Q: The target is the bacterial NIF system FeS cluster assembly NifU C-terminal domain-containing protein.

Target sequence: MEKKGIEQELSNKVEEIFSKVKPSLGGADVRLREIRQGVVMLKYYPPLSNPSACHVDRTLMSKEIIKEVLEEQLKKLIPDFKEVILLED

Starting nanobody sequence: ELQLVESGGGLVQAGGSLTVSCAASGDISKIYVMGWSRQAPGKERELVAEISSRGTITYADTVKGRFTISRDNAKNTLYLQMNSLKPEDTAMYYCAALRDVDYLFHWHWGQGTQVTVSG

Computed backbone of the complex, before any changes:
């Protein structure tokens, strides 16, 4: 009971971080799939090749740098944090 | 407040070299990524190079092998060494930094420095 409430609370905080980071990801997106034993598994949506991308708020970031940025944020939140895994499929 | 000031732009002949600099001042804590973007008149702003706090570097394909990004942490200064310059490299070059304070992610931009490649 209490552990399930804590896991939901953690999941909510993680998703809140993603909503704050998303505008800075150059058109890419991530969505939480699973948190297991310090590993945060995210579905990665690469940037659209859509020409309507906003030039003021966008810098393209590599998938590798996106992983690093998210790891730096999530390690403050996730107990025994290990890594972020970006899943493409 | 984080401030980014670019310098070192100018006119250079095709095939030449130029280094542009970006001095970061003010609230420089929690910078996670720094980089260079460029915008030619009438074109979209495009990424040139970026460097993370862990030292990971990414280049646009159009500049690989010709441009080198580096950072001097003691001076809080980002550099872009541009070699083998082409007229297509003519653009306003902007410094950018991704900063986070308490999960408020924000890109900060400089005013830009003009690089013009003639010939």

A: All structures and outcomes here are computed predictions, plausible but not verified by measurement.

Q: What does S to V at position 52 of the binder do?

A: S52, in CDR2, lies against the target's I65 and hydrogen bonds to its E68. The candidate is predicted to bind far worse than the start, which remains the incumbent. No reliable pose emerges. Valine has no hydroxyl to offer the glutamate, and its branches may crowd a tight spot.

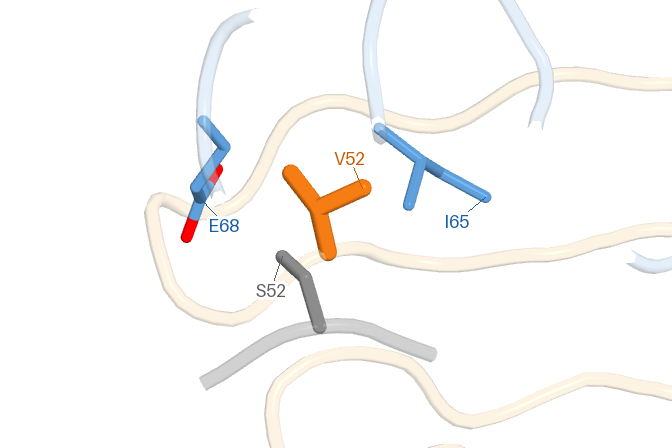
S to V at binder position 52, with the old side chain in gray, the new one in orange, and target residues I65 and E68 in blue. The close-ups each come from a single predicted structure, whose polar contacts are dashed; some don't hold up in repeat predictions, and the text doesn't count them.

Q: And T to V at position 56?

A: T56, also in CDR2, touches the target's I65 and gives its E68 another hydrogen bond. Predicted binding is reduced, so threonine stays. The binder's placement is uncertain, but since valine has nearly the shape of threonine, the missing hydroxyl is the likely cause.

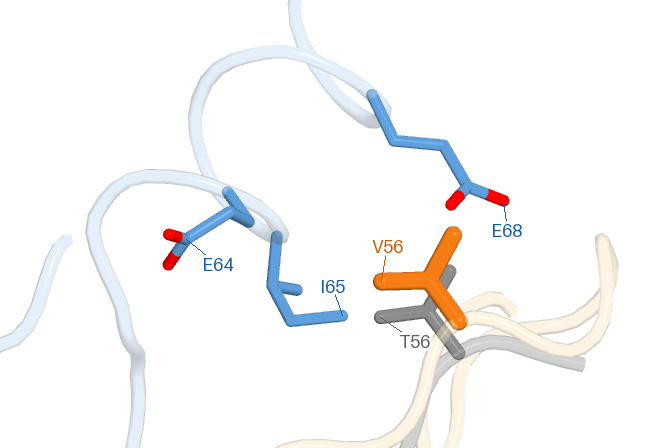
T to V at binder position 56, beside target residues E64, I65 and E68.

Q: What about R to Y at position 54?

A: This CDR2 arginine rests on the target's E68 and forms salt bridges with its E71 and E72. The candidate underperforms in silico and is dropped. It has no dependable pose, probably because a neutral ring cannot replace a positive charge against this acidic helix face.

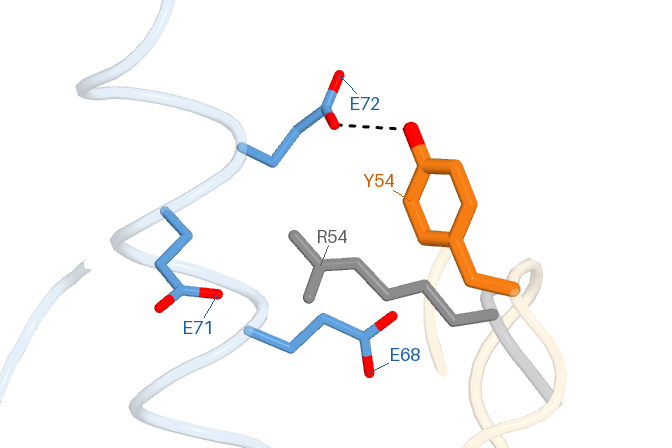
R to Y at binder position 54, with target residues E68, E71 and E72.

Q: How does Y to L at position 32 fare?

A: Y32, in CDR1, leans on the target's E72 and hydrogen bonds to its Q73 and K76. The candidate outperforms the start in silico and becomes the incumbent. Leucine trades those contacts for one with the target's V69. Covering that nonpolar side chain may be worth more than hydrogen bonds that water can also supply.

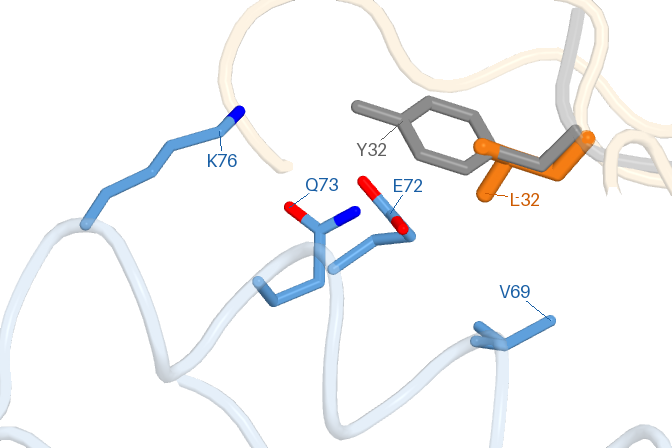
Y to L at binder position 32, among target residues V69, E72, Q73 and K76.

Q: What happens with S to P at position 52?

A: The serine still contacts the target's I65 and bonds to its E68. The predicted effect is strongly negative, and the incumbent stands. No trustworthy pose is available. Proline removes the hydroxyl and constrains the backbone, either of which could upset CDR2.

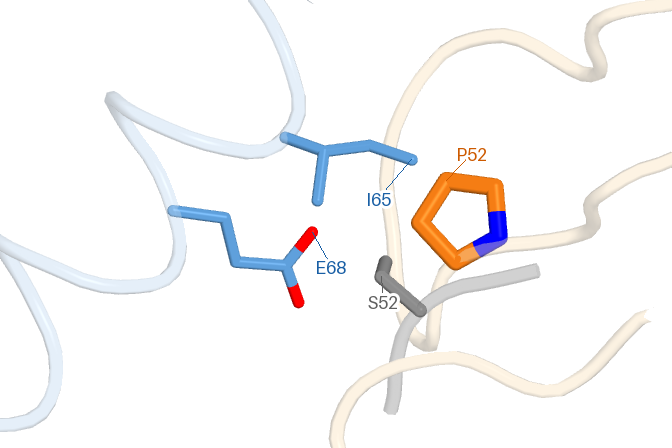
S to P at binder position 52, near target residues I65 and E68.

Q: And D to K at position 100?

A: D100, in CDR3, has a hydrogen bond to the target's Q73 and a salt bridge to its K76. Predicted binding is essentially unchanged, so the mutation is not kept. Lysine loses the salt bridge but bonds to and lies along Q73. Binder T58 gains target E64, while binder L32 loses its packing with target V69, as does binder Y103 with target I17 and Q73. Tolerance of a charge reversal suggests that the salt bridge adds little.

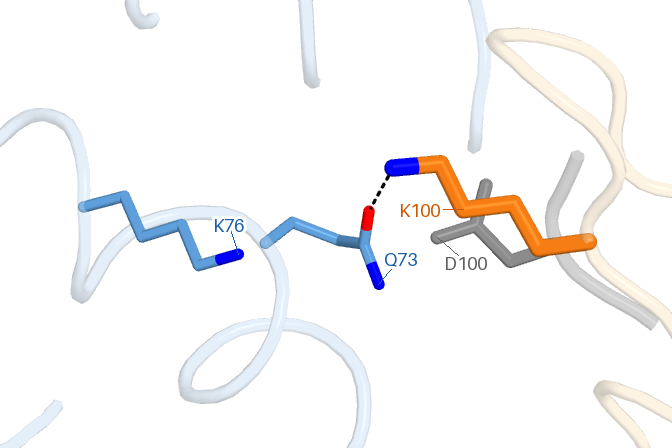
D to K at binder position 100, with target residues Q73 and K76.

Q: What comes of W to V at position 107?

A: This CDR3 tryptophan spans the target's S24, L60 and M61 and hydrogen bonds to the S24 backbone. The candidate is inferior by the score and is set aside. Valine reaches only L60. Binder S52 also loses target I65, and binder F105 its backbone bond to target S24. A small side chain seems unable to bridge the target's helix and loop.

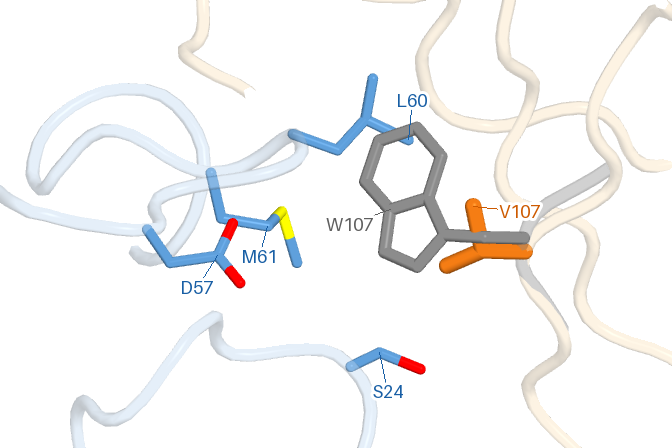
W to V at binder position 107, with target residues S24, D57, L60 and M61.

Q: What about T to D at position 56?

A: In the incumbent, T56 touches the target's E64 and bonds to its E68. Aspartate is predicted to bind worse and is not adopted. The pose is unresolved, but a negative charge beside two glutamates would plausibly be repelled.

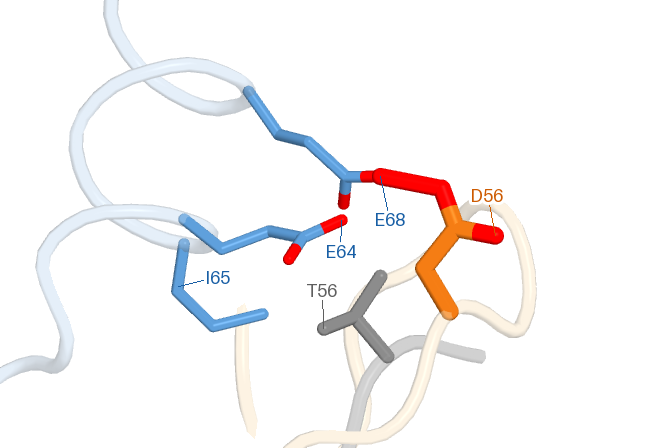
T to D at binder position 56, near target residues E64, I65 and E68.

Q: And T to N at position 56?

A: This replaces the same threonine, beside the target's E64 and E68. The predicted effect is negative, so T56 remains. Asparagine keeps a hydrogen bond to E68 and rests against it instead of E64, while binder W109 loses target T59. Taken with valine and aspartate, this suggests that the site needs both threonine's hydroxyl and its compact shape.

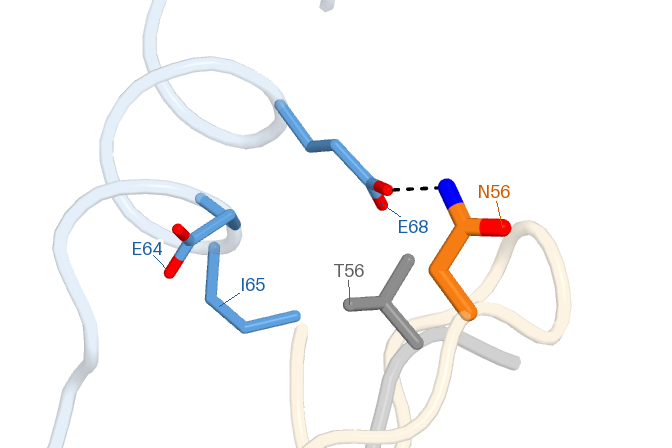
T to N at binder position 56, with target residues E64, I65 and E68.

Q: What does F to I at position 105 do?

A: F105, in CDR3, contacts the target's K20, V21 and Q73, and its backbone bonds to target S24. Predicted binding is improved, and I105 joins L32 in the incumbent. Isoleucine sits against V21 and S24 and preserves the backbone bond. Binder Y103 now reaches target K76, and binder W107 reaches target D57. A smaller hydrophobic side chain may let the loop settle more closely.

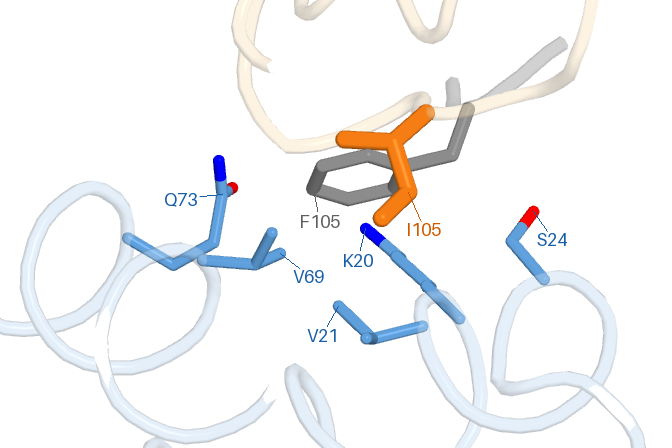
F to I at binder position 105, among target residues K20, V21, S24, V69 and Q73.

Q: How about S to F at position 52?

A: Serine is again next to the target's I65 and bonded to its E68. The candidate underperforms the incumbent by a wide margin in silico and is discarded. It yields no credible pose. Like valine and proline, phenylalanine adds bulk and lacks a hydroxyl, so the site appears to need a small hydrogen bond donor.

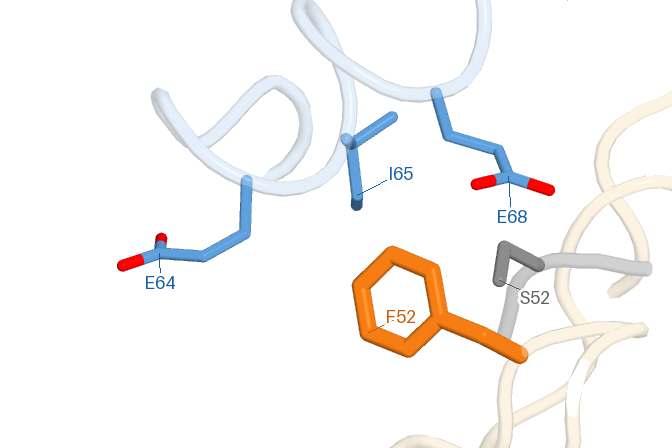
S to F at binder position 52, beside target residues E64, I65 and E68.

Q: And D to I at position 100?

A: The aspartate still bonds to the target's Q73 and pairs with its K76. This candidate is superior by the score and takes over as incumbent. Isoleucine only grazes the target's V69, E72 and Q73. Elsewhere, binder R45 gains a salt bridge to target D57, and binder V33 and L47 meet target L60 and V56, respectively. Binder E50 and S52 lose target I65, and binder L98 loses target V69. The benefit may come from this redistribution, since isoleucine's own contacts do not explain it.

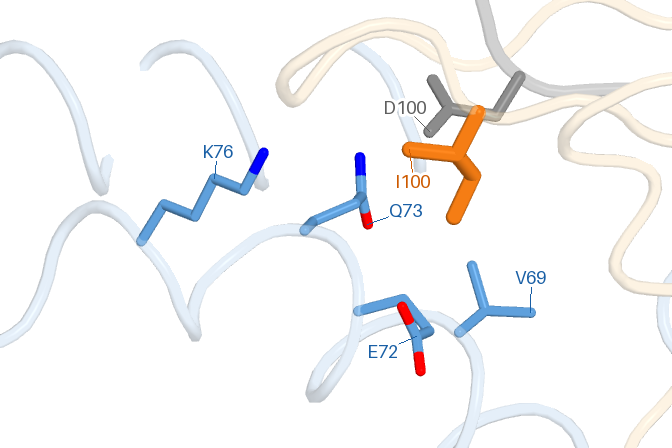
D to I at binder position 100, with target residues V69, E72, Q73 and K76.

Q: What follows from R to T at position 54?

A: R54 now forms salt bridges with the target's E68, E71 and E72. Predicted binding is sharply reduced, so arginine stays. The candidate cannot be placed with confidence. Threonine, like tyrosine, is uncharged, and it is probably also too short to span these glutamates.

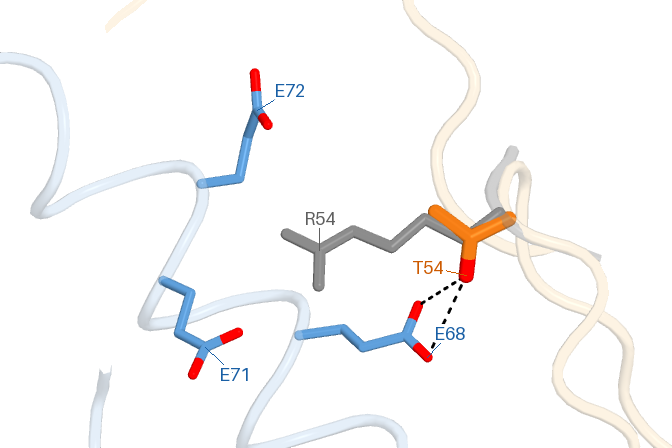
R to T at binder position 54, near target residues E68, E71 and E72.

Q: What about V to E at position 33?

A: V33, in CDR1, nestles against the target's L60 and I65. The candidate is far inferior by the score and is dropped. Its pose is uncertain, but burying a carboxylate among nonpolar side chains is likely to be costly.

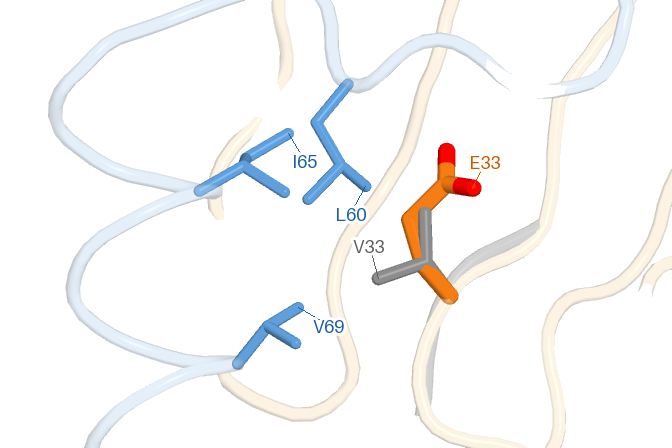
V to E at binder position 33, overlaid on the incumbent's pose, with target residues L60, I65 and V69.

Q: And Y to R at position 59?

A: Y59, in CDR2, just brushes the target's M61. The predicted effect is about neutral, and tyrosine is retained. Arginine makes equally slight contact, while binder L104 gains target K20 and binder I105 loses target Q73. The position is probably too peripheral to matter much.

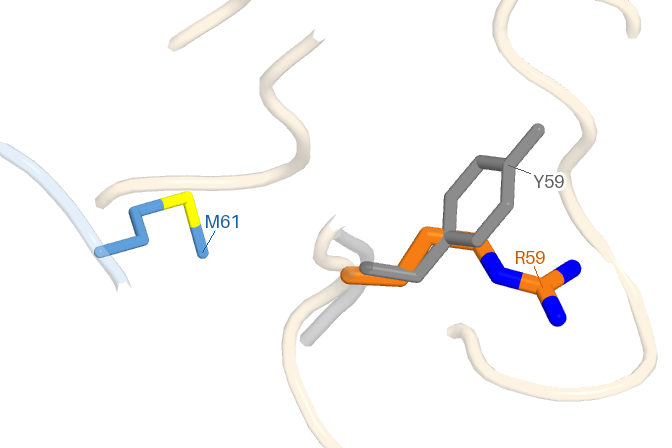
Y to R at binder position 59, with target residue M61.

Q: How does E to M at position 50 fare?

A: E50, in CDR2, lies against the target's L60 and M61 and hydrogen bonds to the M61 backbone. The candidate is predicted to bind much worse, leaving the incumbent in place. Methionine touches both residues, but the bond is gone and the pose shifts. Binder L47 gains target L60, while binder V33 loses target L60 and I65, and binder R45 loses its salt bridge. The glutamate's bond likely holds the binder in register with the target loop.

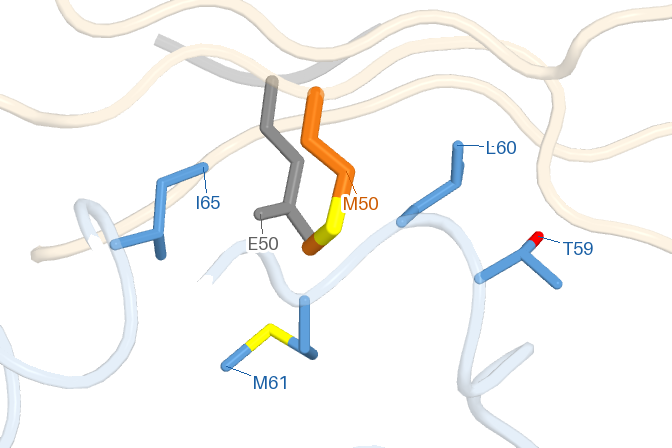
E to M at binder position 50, among target residues T59, L60, M61 and I65.

Q: What happens with I to A at position 105?

A: In the incumbent, I105 contacts the target's V21 and Q73. Alanine underperforms in silico, so isoleucine stays. It makes only a backbone bond to target S24, and the binder moves. Binder E50 gains target S62 and I65, binder L47 trades target V56 and T59 for L60, and binder V33 loses that leucine. A medium-sized side chain seems to fit best, with alanine too small and phenylalanine too bulky.

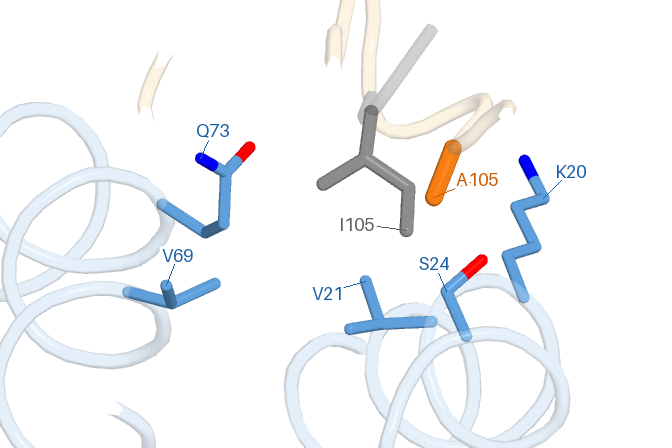
I to A at binder position 105, with target residues K20, V21, S24, V69 and Q73.

Q: And I to L at position 100?

A: I100 only skims the target's V69, E72 and Q73. Predicted binding is reduced, and the incumbent holds. Leucine presses more closely on E72 and Q73, and the pose changes. Binder E50 and S52 regain target I65, but the links from binder V33, R45 and L47 to target L60, D57 and V56 disappear. Those links arrive with isoleucine, so its shape may matter more than hydrophobicity alone.

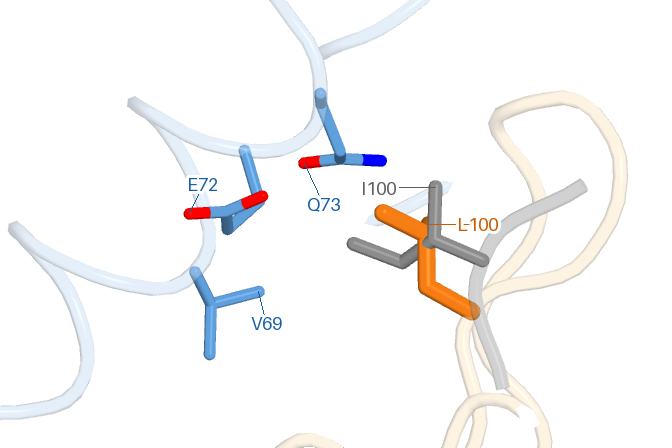
I to L at binder position 100, beside target residues V69, E72 and Q73.

Q: What does W to D at position 107 do?

A: W107 now covers the target's R58, T59 and L60, with hydrogen bonds to target S24 and the R58 backbone. The predicted effect is strongly negative, and tryptophan is kept. Aspartate retains only the S24 bond. Binder V33 loses target L60, binder L47 trades target V56 and M61 for L60, and binder E50 gains target I65. As with valine, losing the broad ring is the likely problem, and the nearby target D57 may repel the new charge.

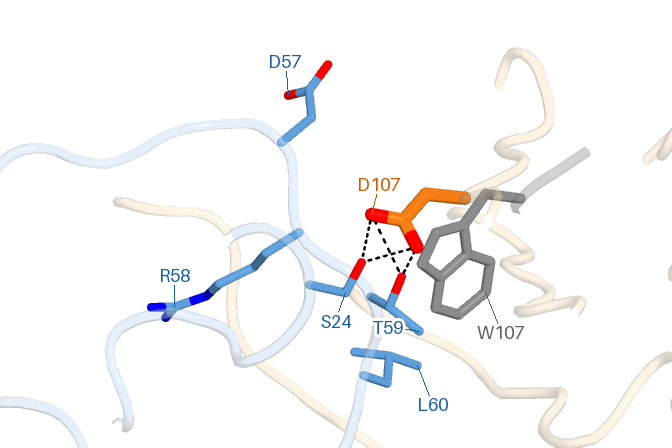
W to D at binder position 107, with target residues S24, D57, R58, T59 and L60.

Q: Which design ranks highest overall?

A: The incumbent, carrying Y to L at position 32, D to I at position 100 and F to I at position 105. It is predicted to bind far better than the start, with moderate confidence in the modelled interface.

Its sequence: ELQLVESGGGLVQAGGSLTVSCAASGDISKILVMGWSRQAPGKERELVAEISSRGTITYADTVKGRFTISRDNAKNTLYLQMNSLKPEDTAMYYCAALRIVDYLIHWHWGQGTQVTVSG

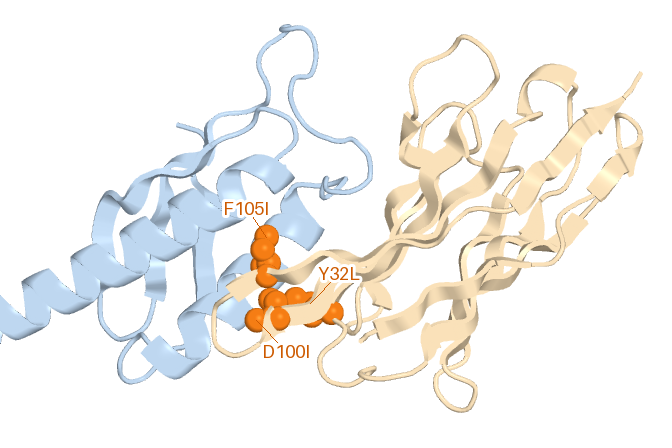
The whole final complex, with the target in pale blue, the binder in pale orange, and the side chains that differ from the start as orange spheres.

Q: What does this target want from a binder?

A: The predictions favor a polar CDR2 facing the target's acidic E68, E71 and E72, with small hydroxyl side chains at binder positions 52 and 56 and arginine at 54. Along the target loop from V56 to S62, they favor glutamate at binder position 50 for its backbone bond, nonpolar valine at 33 and a broad tryptophan at 107. Near the target's V21, V69 and Q73, medium-sized aliphatic residues do best: leucine at binder position 32 and isoleucine at 100 and 105. Binder position 59 appears more tolerant.

In the binder, the predictions argue against removing the hydroxyls at 52 and 56, neutralizing 50 or 54, putting an acid at 33, 56 or 107, and cutting 105 or 107 down to a small side chain. Shape appears to count as well as chemistry, since even leucine does not stand in for isoleucine at position 100.